Interviewer: The target is a PKD domain-containing protein from Bowdeniella, possibly a single domain of it: MAKGELLIQPDQGRHTVNMPVIVATTARQHVVSGDLLGFAFHVRFTPVSHTFTYDDGSPPYVTGDPNTPYPNQRFWHEWWTIGDKTISVTTTWSGAYQVAGSAWVEVPGTLETTVSSEPQRVDEYHILLTDPDKATGGKHHDTDYDWLKGTPLDPHNQP

The starting design is a 64-residue minibinder: MSEKEKELEKELEEFEKKYLKIFPELLGFEDDKSFDKFMRNFLRHMSKHLKEEIEKKEKEKEKQ

The two are predicted to dock like this:
């Protein structure tokens, strides 16, 4: 299906608190083609953003980047609480069409798709048993946040 | 309205109905009221543009 899949690392559905989990989506721009009465048409759907959630009370992470699996990941998450967690990625798509060889026409509005993981089991490392001062159940890390930097949505601009 | 134009409108309506069923399943989009409203509008715009191109080509043929 065009909405894609989640690539999760480690890939066995088991994780350790305070250790990275890397999530990437395979959702990509794609074209569906056909014809009516001999006139060709093409429909193009394009991801404009992805929203990653980790089921731990941390803020959703919104980015234009689908991420890349290890070893080239651009961002990753750390769970700070144990339990079963469901990872979800919601992709926001824009749409355009081309008919009879004309220019592409963008249609206003967006569509969303969501892909969810099987439950991910997060266990303690035993050496990190007591960290009650963490404000949420996890923290998101990225190597590049420049598209948000200096805006109200900048994750580093928190009181 | 000519019979030719009525037949074209019927073809375009069938096209819209066909792809309104195809796109959610093929693309994995959620099928709710907001999605349905957007997709109908999208297909309507595309169908109208197709109609214009078909009619333009037919008029060009009639001049010859």
């Amino acid at each position: 299906m065009a909405k894609g899949e989640l690539l999760i690392q480690p890939d066995q559905g088991r994780h350790t608190v305070n250790m990275p989990v890397i999530v990437a989506t395979t959702a990509r721009q794609h074209v569906v083609s056909g014809d009516l009465l001999g006139f060709a048409f093409h429909v193009r759907f394009t991801p404009v953003s992805h929203t990653f959630t980790y089921d731990d009370g941390s803020p959703p992470y919104v980015t234009g980047d689908p991420n890349t699996p290890y070893p080239n990941q651009r961002f990753w998450h750390e769970w700070w609480t144990i339990g079963d967690k469901t990872i979800s990625v919601t992709t926001t798509w824009s749409g355009a069409y081309q008919v009879a060889g004309s220019a592409w026409v963008e249609v206003p509005g967006t569509l969303e798709t969501t892909v969810s993981s099987e439950p991910q089991r997060v266990d303690e490392y035993h050496i990190l048993l007591t960290d009650p001062d963490k404000a949420t159940g996890g923290k998101h890390h990225d190597t590049d946040y420049d598209w948000l930097k200096g805006t109200p949505l900048d994750p580093h601009n928190q009181p | 309205m000519s019979e030719k134009e009525k037949e074209l409108e019927k073809e375009l309506e069938e096209f819209e109905k066909k792809y309104l069923k195809i796109f959610p399943e093929l693309l994995g989009f959620e099928d709710d009221k907001s999605f349905d409203k957007f997709m109908r509008n999208f297909l309507r715009h595309m169908s109208k543009h197709l109609k214009e191109e078909i009619e333009k080509k037919e008029k060009e043929k009639e001049k010859q």

Where do they meet?

Designer: Two binder helices and their connecting loop cover a largely hydrophobic patch, including target strand residues Val32, Leu36, Phe39, Phe41, Val43, Phe45, Tyr97 and Leu111. All structures and binding changes here are computed predictions, not measurements. Each mutant is compared with the template, the best design so far.

Interviewer: What is p.Met46Glu+p.Glu53Gln likely to do to binding?

Designer: Likely diminish it greatly. In the template's second helix, Met46 lies against target Phe41, Val43 and Tyr97, and Glu53 against Phe39 and Ala100. The mutant has no reliable pose. Burying a charge at 46 is a plausible cause, though the substitutions aren't separated.

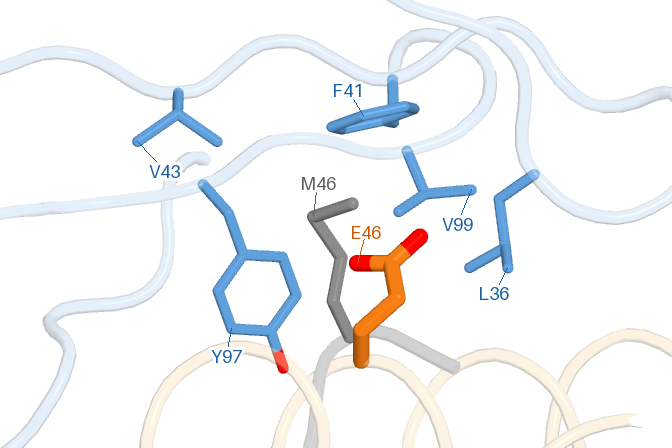
p.Met46Glu near target Phe41, Val43 and Tyr97, with the old side chain gray, the new orange and target residues blue. In every panel, a dashed line is a polar contact in that particular model; the discussion ignores those that don't recur across predictions.

Interviewer: Does p.Leu26Phe+p.Glu30Gln help or hurt?

Designer: It's predicted to hurt. In the first helix, Phe26 meets target Val32 just as leucine does, while loop residue 30 loses its faint touch on target Glu112. The extra bulk finds no new partner, but either substitution could be responsible.

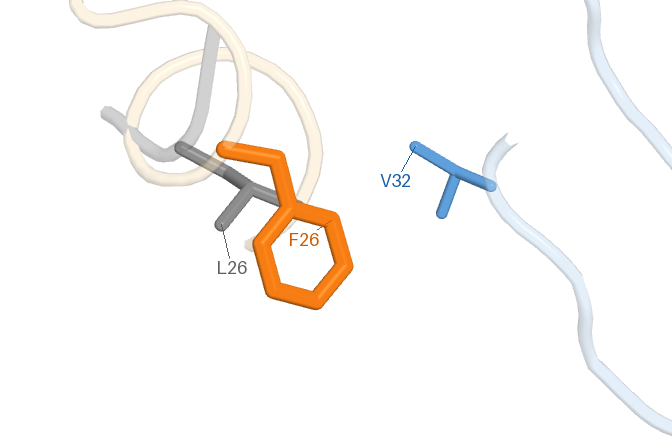
p.Leu26Phe beside target Val32.

Interviewer: Does p.Phe38Tyr retain, exceed or fall short of the template's binding?

Designer: It exceeds it in the prediction. This second-helix ring keeps target Gly109 and Leu111, adds Thr110, and hydrogen-bonds to the Gly95 backbone. The added hydroxyl probably anchors a ring that already fits. This becomes the template.

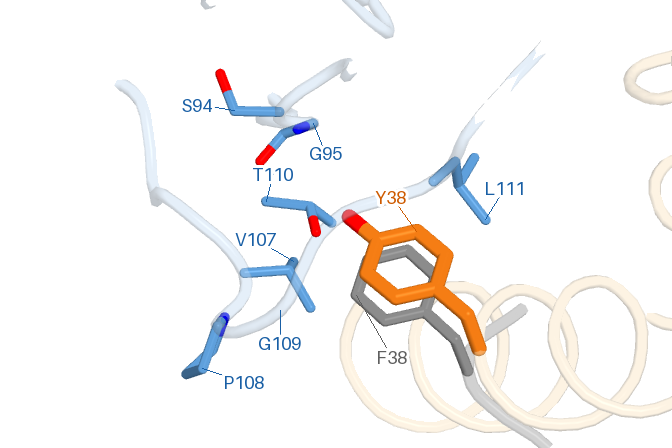
p.Phe38Tyr among target Gly95, Gly109, Thr110 and Leu111.

Interviewer: Does p.Phe29Asp compromise binding?

Designer: Yes, severely, as modelled. Phe29, in the binder's loop, covers target Leu111, Glu112 and Thr113. Aspartate makes no lasting contact, and binder Phe23 loses target Val43. A short, negative side chain seems ill suited to covering a leucine next to a glutamate.

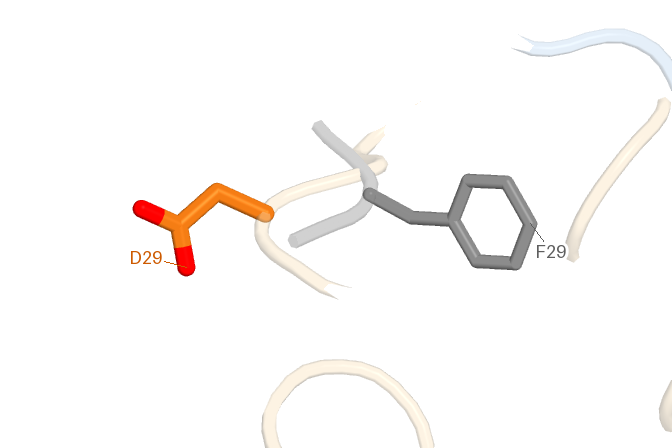
p.Phe29Asp, with the old binder laid onto the new pose and no target residue close enough to draw.

Interviewer: What should we expect from p.Leu27Phe+p.Met46Leu?

Designer: Likely enhanced binding. Phe27, in the first helix, keeps the backbone hydrogen bond to target Lys3 and the contact with Phe45, adding Ala2, His30 and Val32. Leu46 holds target Phe41 and Tyr97 but gives up Val43 and Val99, while binder Leu50 gains Leu36 and Phe41. The larger ring may fill spare room, but the credit belongs to the pair. Both enter the template.

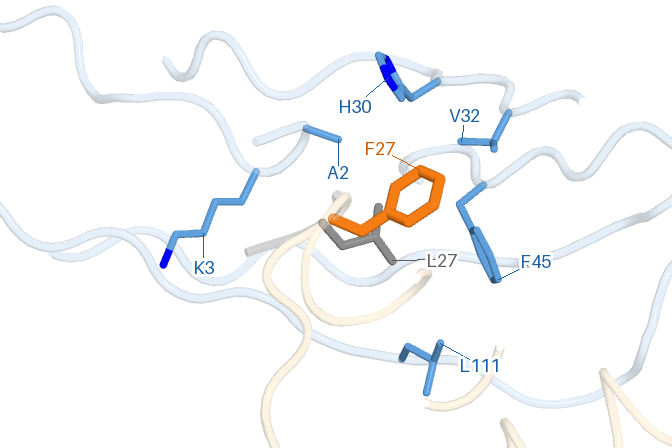
p.Leu27Phe among target Ala2, Lys3, His30, Val32 and Phe45.

Interviewer: Is p.Leu26Asn a help or a hindrance?

Designer: A large predicted hindrance. Leu26 rests on target Val32 and forms a backbone hydrogen bond with Ala2; asparagine only grazes both. A polar amide is probably a poor cover for valine, and the backbone pairing may depend on that packing.

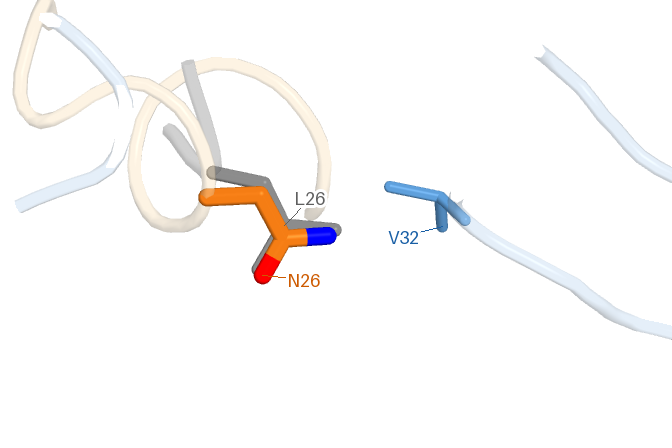
p.Leu26Asn beside target Val32.

Interviewer: How does p.Tyr38Leu measure up against the template?

Designer: Its predicted binding falls far short. Tyr38 now hydrogen-bonds to the target backbone at Gly95 and Val107, and lies along Val107, Pro108, Gly109 and Leu111. With leucine, no dependable pose emerges. Phenylalanine supports a pose without the hydroxyl, so the ring itself appears important.

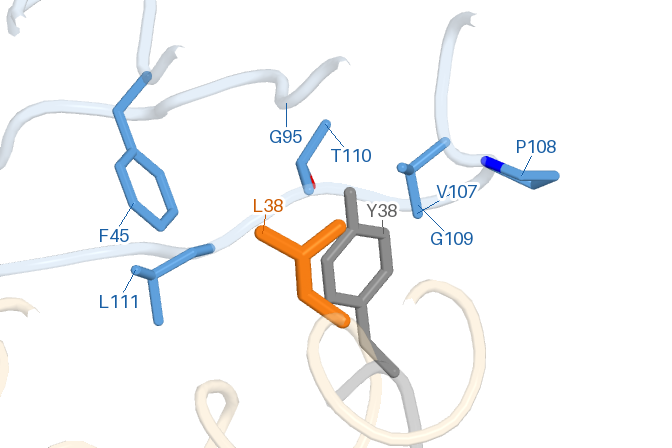
p.Tyr38Leu near target Gly95, Val107, Pro108, Gly109 and Leu111.

Interviewer: Does p.Ile54Leu cost any binding?

Designer: Yes, the prediction is weaker. Late in the second helix, Ile54 touches target Leu37 and Phe39. Leucine keeps only Phe39, and binder Leu50 loses Phe41. The isomers are similarly greasy, so the position of the branch probably matters.

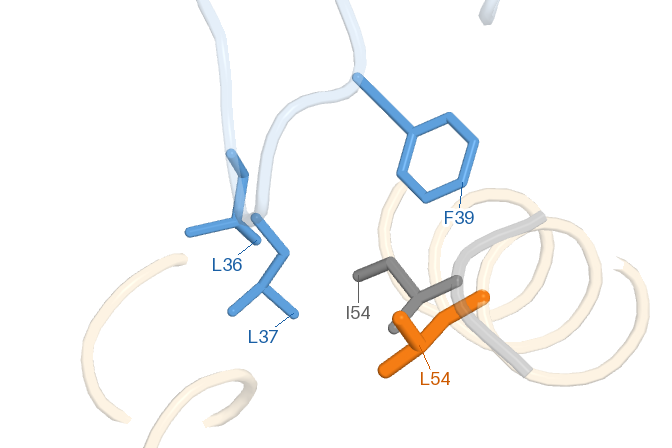
p.Ile54Leu near target Leu36, Leu37 and Phe39.

Interviewer: What is the likely effect of p.Met39Lys?

Designer: Much diminished binding is expected. Met39, in the second helix, sits on target Phe45, whereas lysine finds no stable partner. Binder Phe23 also loses target Val32 and Val43. A new salt bridge between binder Glu30 and target Lys3 doesn't compensate, suggesting that charge at 39 disturbs the hydrophobic core of the interface.

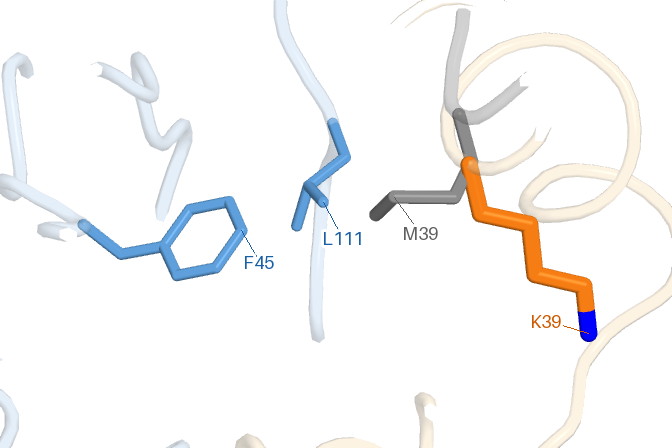
p.Met39Lys near target Phe45 and Leu111.

Interviewer: Does p.Lys57Arg help or hurt?

Designer: Neither, by prediction. Both side chains lean on target Phe39 from the second helix's far end. Arginine adds a hydrogen bond to the target's Leu37 backbone, perhaps worth little where water competes for it. The template keeps lysine.

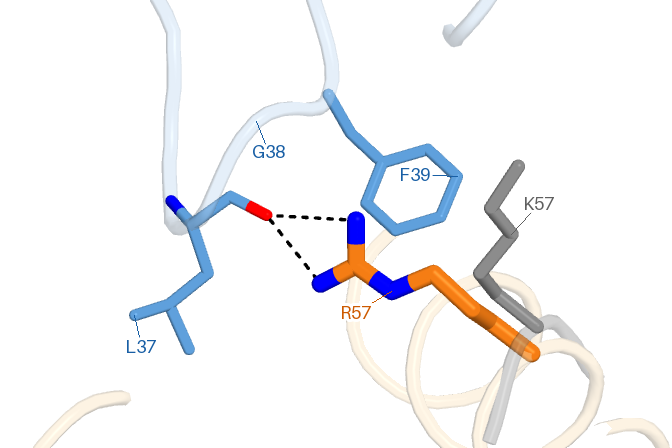
p.Lys57Arg near target Leu37, Gly38 and Phe39.

Interviewer: Does p.Glu25Ile retain, exceed or fall short of the template's binding?

Designer: It's expected to retain it. Either residue at this first-helix position merely brushes target Met1, so added hydrophobicity has little to work on. Glutamate stays.

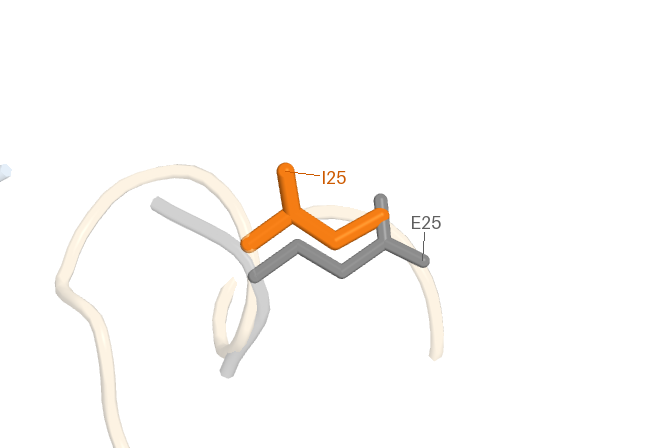
p.Glu25Ile, with no target residue close enough to draw.

Interviewer: Does p.Tyr38Leu+p.Phe42Tyr compromise binding?

Designer: Yes, heavily, in the prediction. The template's Phe42, a helical turn from Tyr38, nestles among target Val43, Phe45, Gly95, Ala96, Tyr97 and Val107. The mutant has no convincing pose. Leu38 alone does the same, so this says little about Tyr42 except that it offers no rescue.

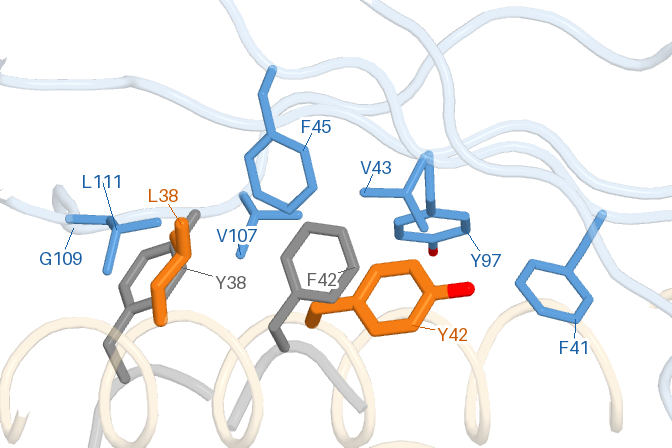
p.Tyr38Leu+p.Phe42Tyr near target Val43, Phe45, Tyr97, Val107 and Leu111.

Interviewer: What is p.Phe42Tyr likely to do alone?

Designer: Likely nothing. Tyrosine keeps the ring's contacts and adds a hydrogen bond to the target's Ala96 backbone. That bond may only repay the cost of taking the hydroxyl out of water. Phe42 stays.

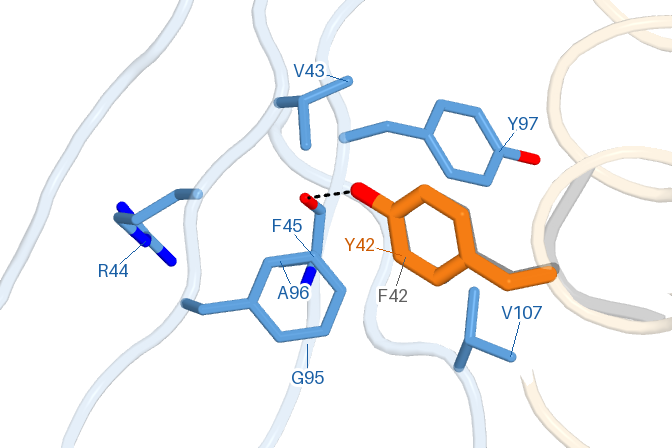
p.Phe42Tyr among target Val43, Phe45, Ala96, Tyr97 and Val107.

Interviewer: Does p.Lys18Glu+p.Leu26Asn help or hurt?

Designer: It's predicted to hurt badly, leaving no trustworthy pose. Lys18, in the first helix, has no regular target partner, while Leu26 covers target Val32. Asn26 is very damaging alone and could account for this; the charge reversal's share is unknown.

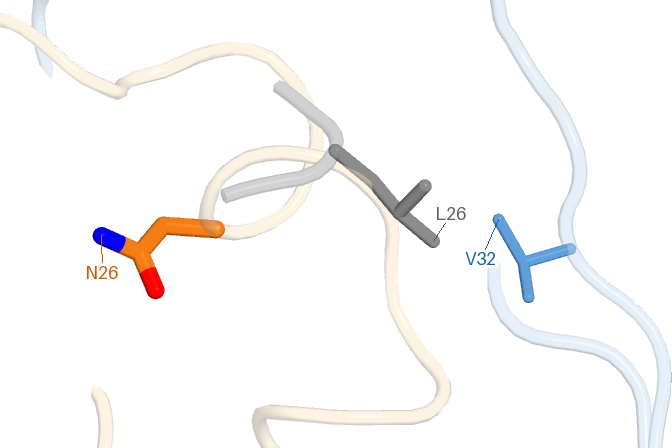
p.Leu26Asn beside target Val32, with the mutant laid onto the earlier design's pose.

Interviewer: Where does p.Phe15Met stand relative to the template?

Designer: About level in predicted binding. Phe15, in the first helix, touches target Leu36 and Phe41. Methionine keeps Phe41, and binder Leu12 picks up Leu36. A flexible nonpolar chain apparently suffices with that neighbor's help. Phe15 is kept.

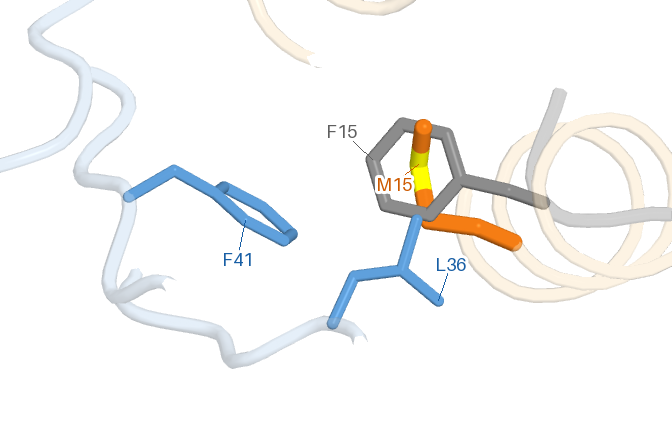
p.Phe15Met beside target Leu36 and Phe41.

Interviewer: Does p.Phe15Tyr compromise binding?

Designer: Yes, the predicted loss is large. The ring's seat on target Leu36 and Phe41 gives way to an uncertain pose, so no new contacts explain it. Since methionine is tolerated, the hydroxyl may be crowded or lack a partner in this greasy spot.

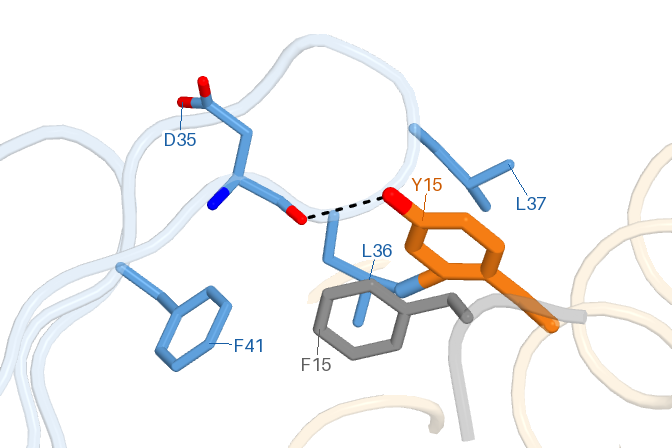
p.Phe15Tyr near target Asp35, Leu36, Leu37 and Phe41.

Interviewer: What is p.Phe35Arg+p.Leu46Met likely to do?

Designer: Likely little. Early in the second helix, Arg35 still touches target Leu111, perhaps through its carbon stem. Met46 keeps target Phe41 and Tyr97 and regains Val43, while binder Leu50 loses Leu36 and Phe41. The substitutions could be individually harmless or could offset each other. Neither is adopted.

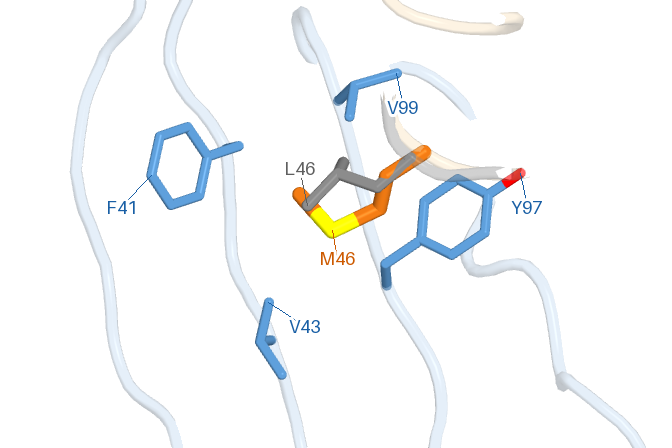
p.Leu46Met among target Phe41, Val43, Tyr97 and Val99.

Interviewer: Does p.Tyr38Leu+p.Leu46Met help or hurt?

Designer: It hurts greatly in the prediction. No firm pose replaces the template's, where Tyr38 bonds to the target backbone and Leu46 meets target Phe41 and Tyr97. Methionine fits at 46 in other designs, so the missing ring at 38 is the likelier cause.

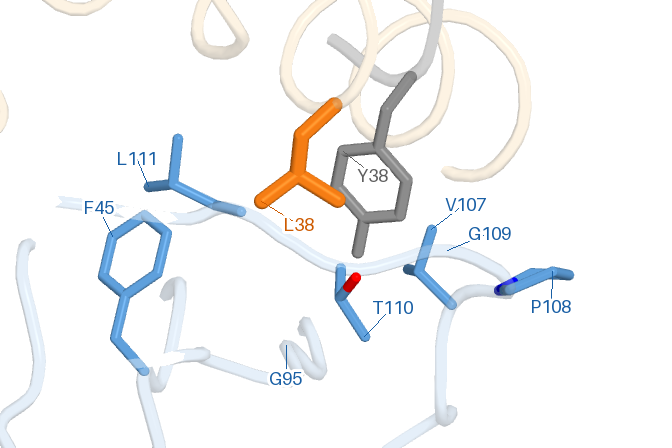
p.Tyr38Leu near target Gly95, Val107, Gly109 and Leu111.

Interviewer: Which design comes out best overall?

Designer: The one carrying p.Leu27Phe+p.Phe38Tyr+p.Met46Leu, with a confidently modelled interface and predicted binding far better than the start's: MSEKEKELEKELEEFEKKYLKIFPELFGFEDDKSFDKYMRNFLRHLSKHLKEEIEKKEKEKEKQ

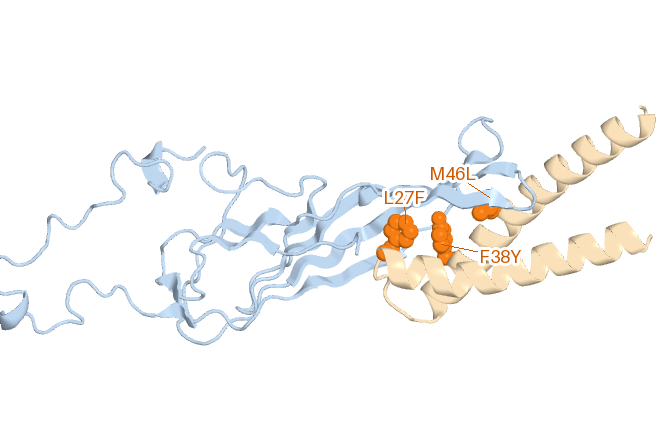
The final complex, target pale blue and binder pale orange, with side chains that differ from the start as orange spheres.

Interviewer: So what does this target want from a binder?

Designer: The predictions favor continuous nonpolar cover over its strands, with a well-placed polar anchor. At binder position 38, that means an aromatic ring, preferably tyrosine reaching the target backbone at Gly95 and Val107. At 42, phenylalanine or tyrosine serves beside target Val43 and Tyr97.

Around those, they favor binder Leu26 on target Val32, Phe29 on Leu111 and Thr113, Met39 on Phe45, and Ile54 on Leu37 and Phe39. Binder Phe27 and Leu46 are favored as a pair, and position 15 takes phenylalanine or methionine against target Phe41. Peripheral positions 25 and 57 tolerate the substitutions tried.

They disfavor charge at binder positions 29, 39 and probably 46, asparagine at 26, leucine at 38 or 54, and tyrosine at 15. Adding a hydroxyl is no general recipe: it is predicted to help at 38, make little difference at 42 and do great harm at 15.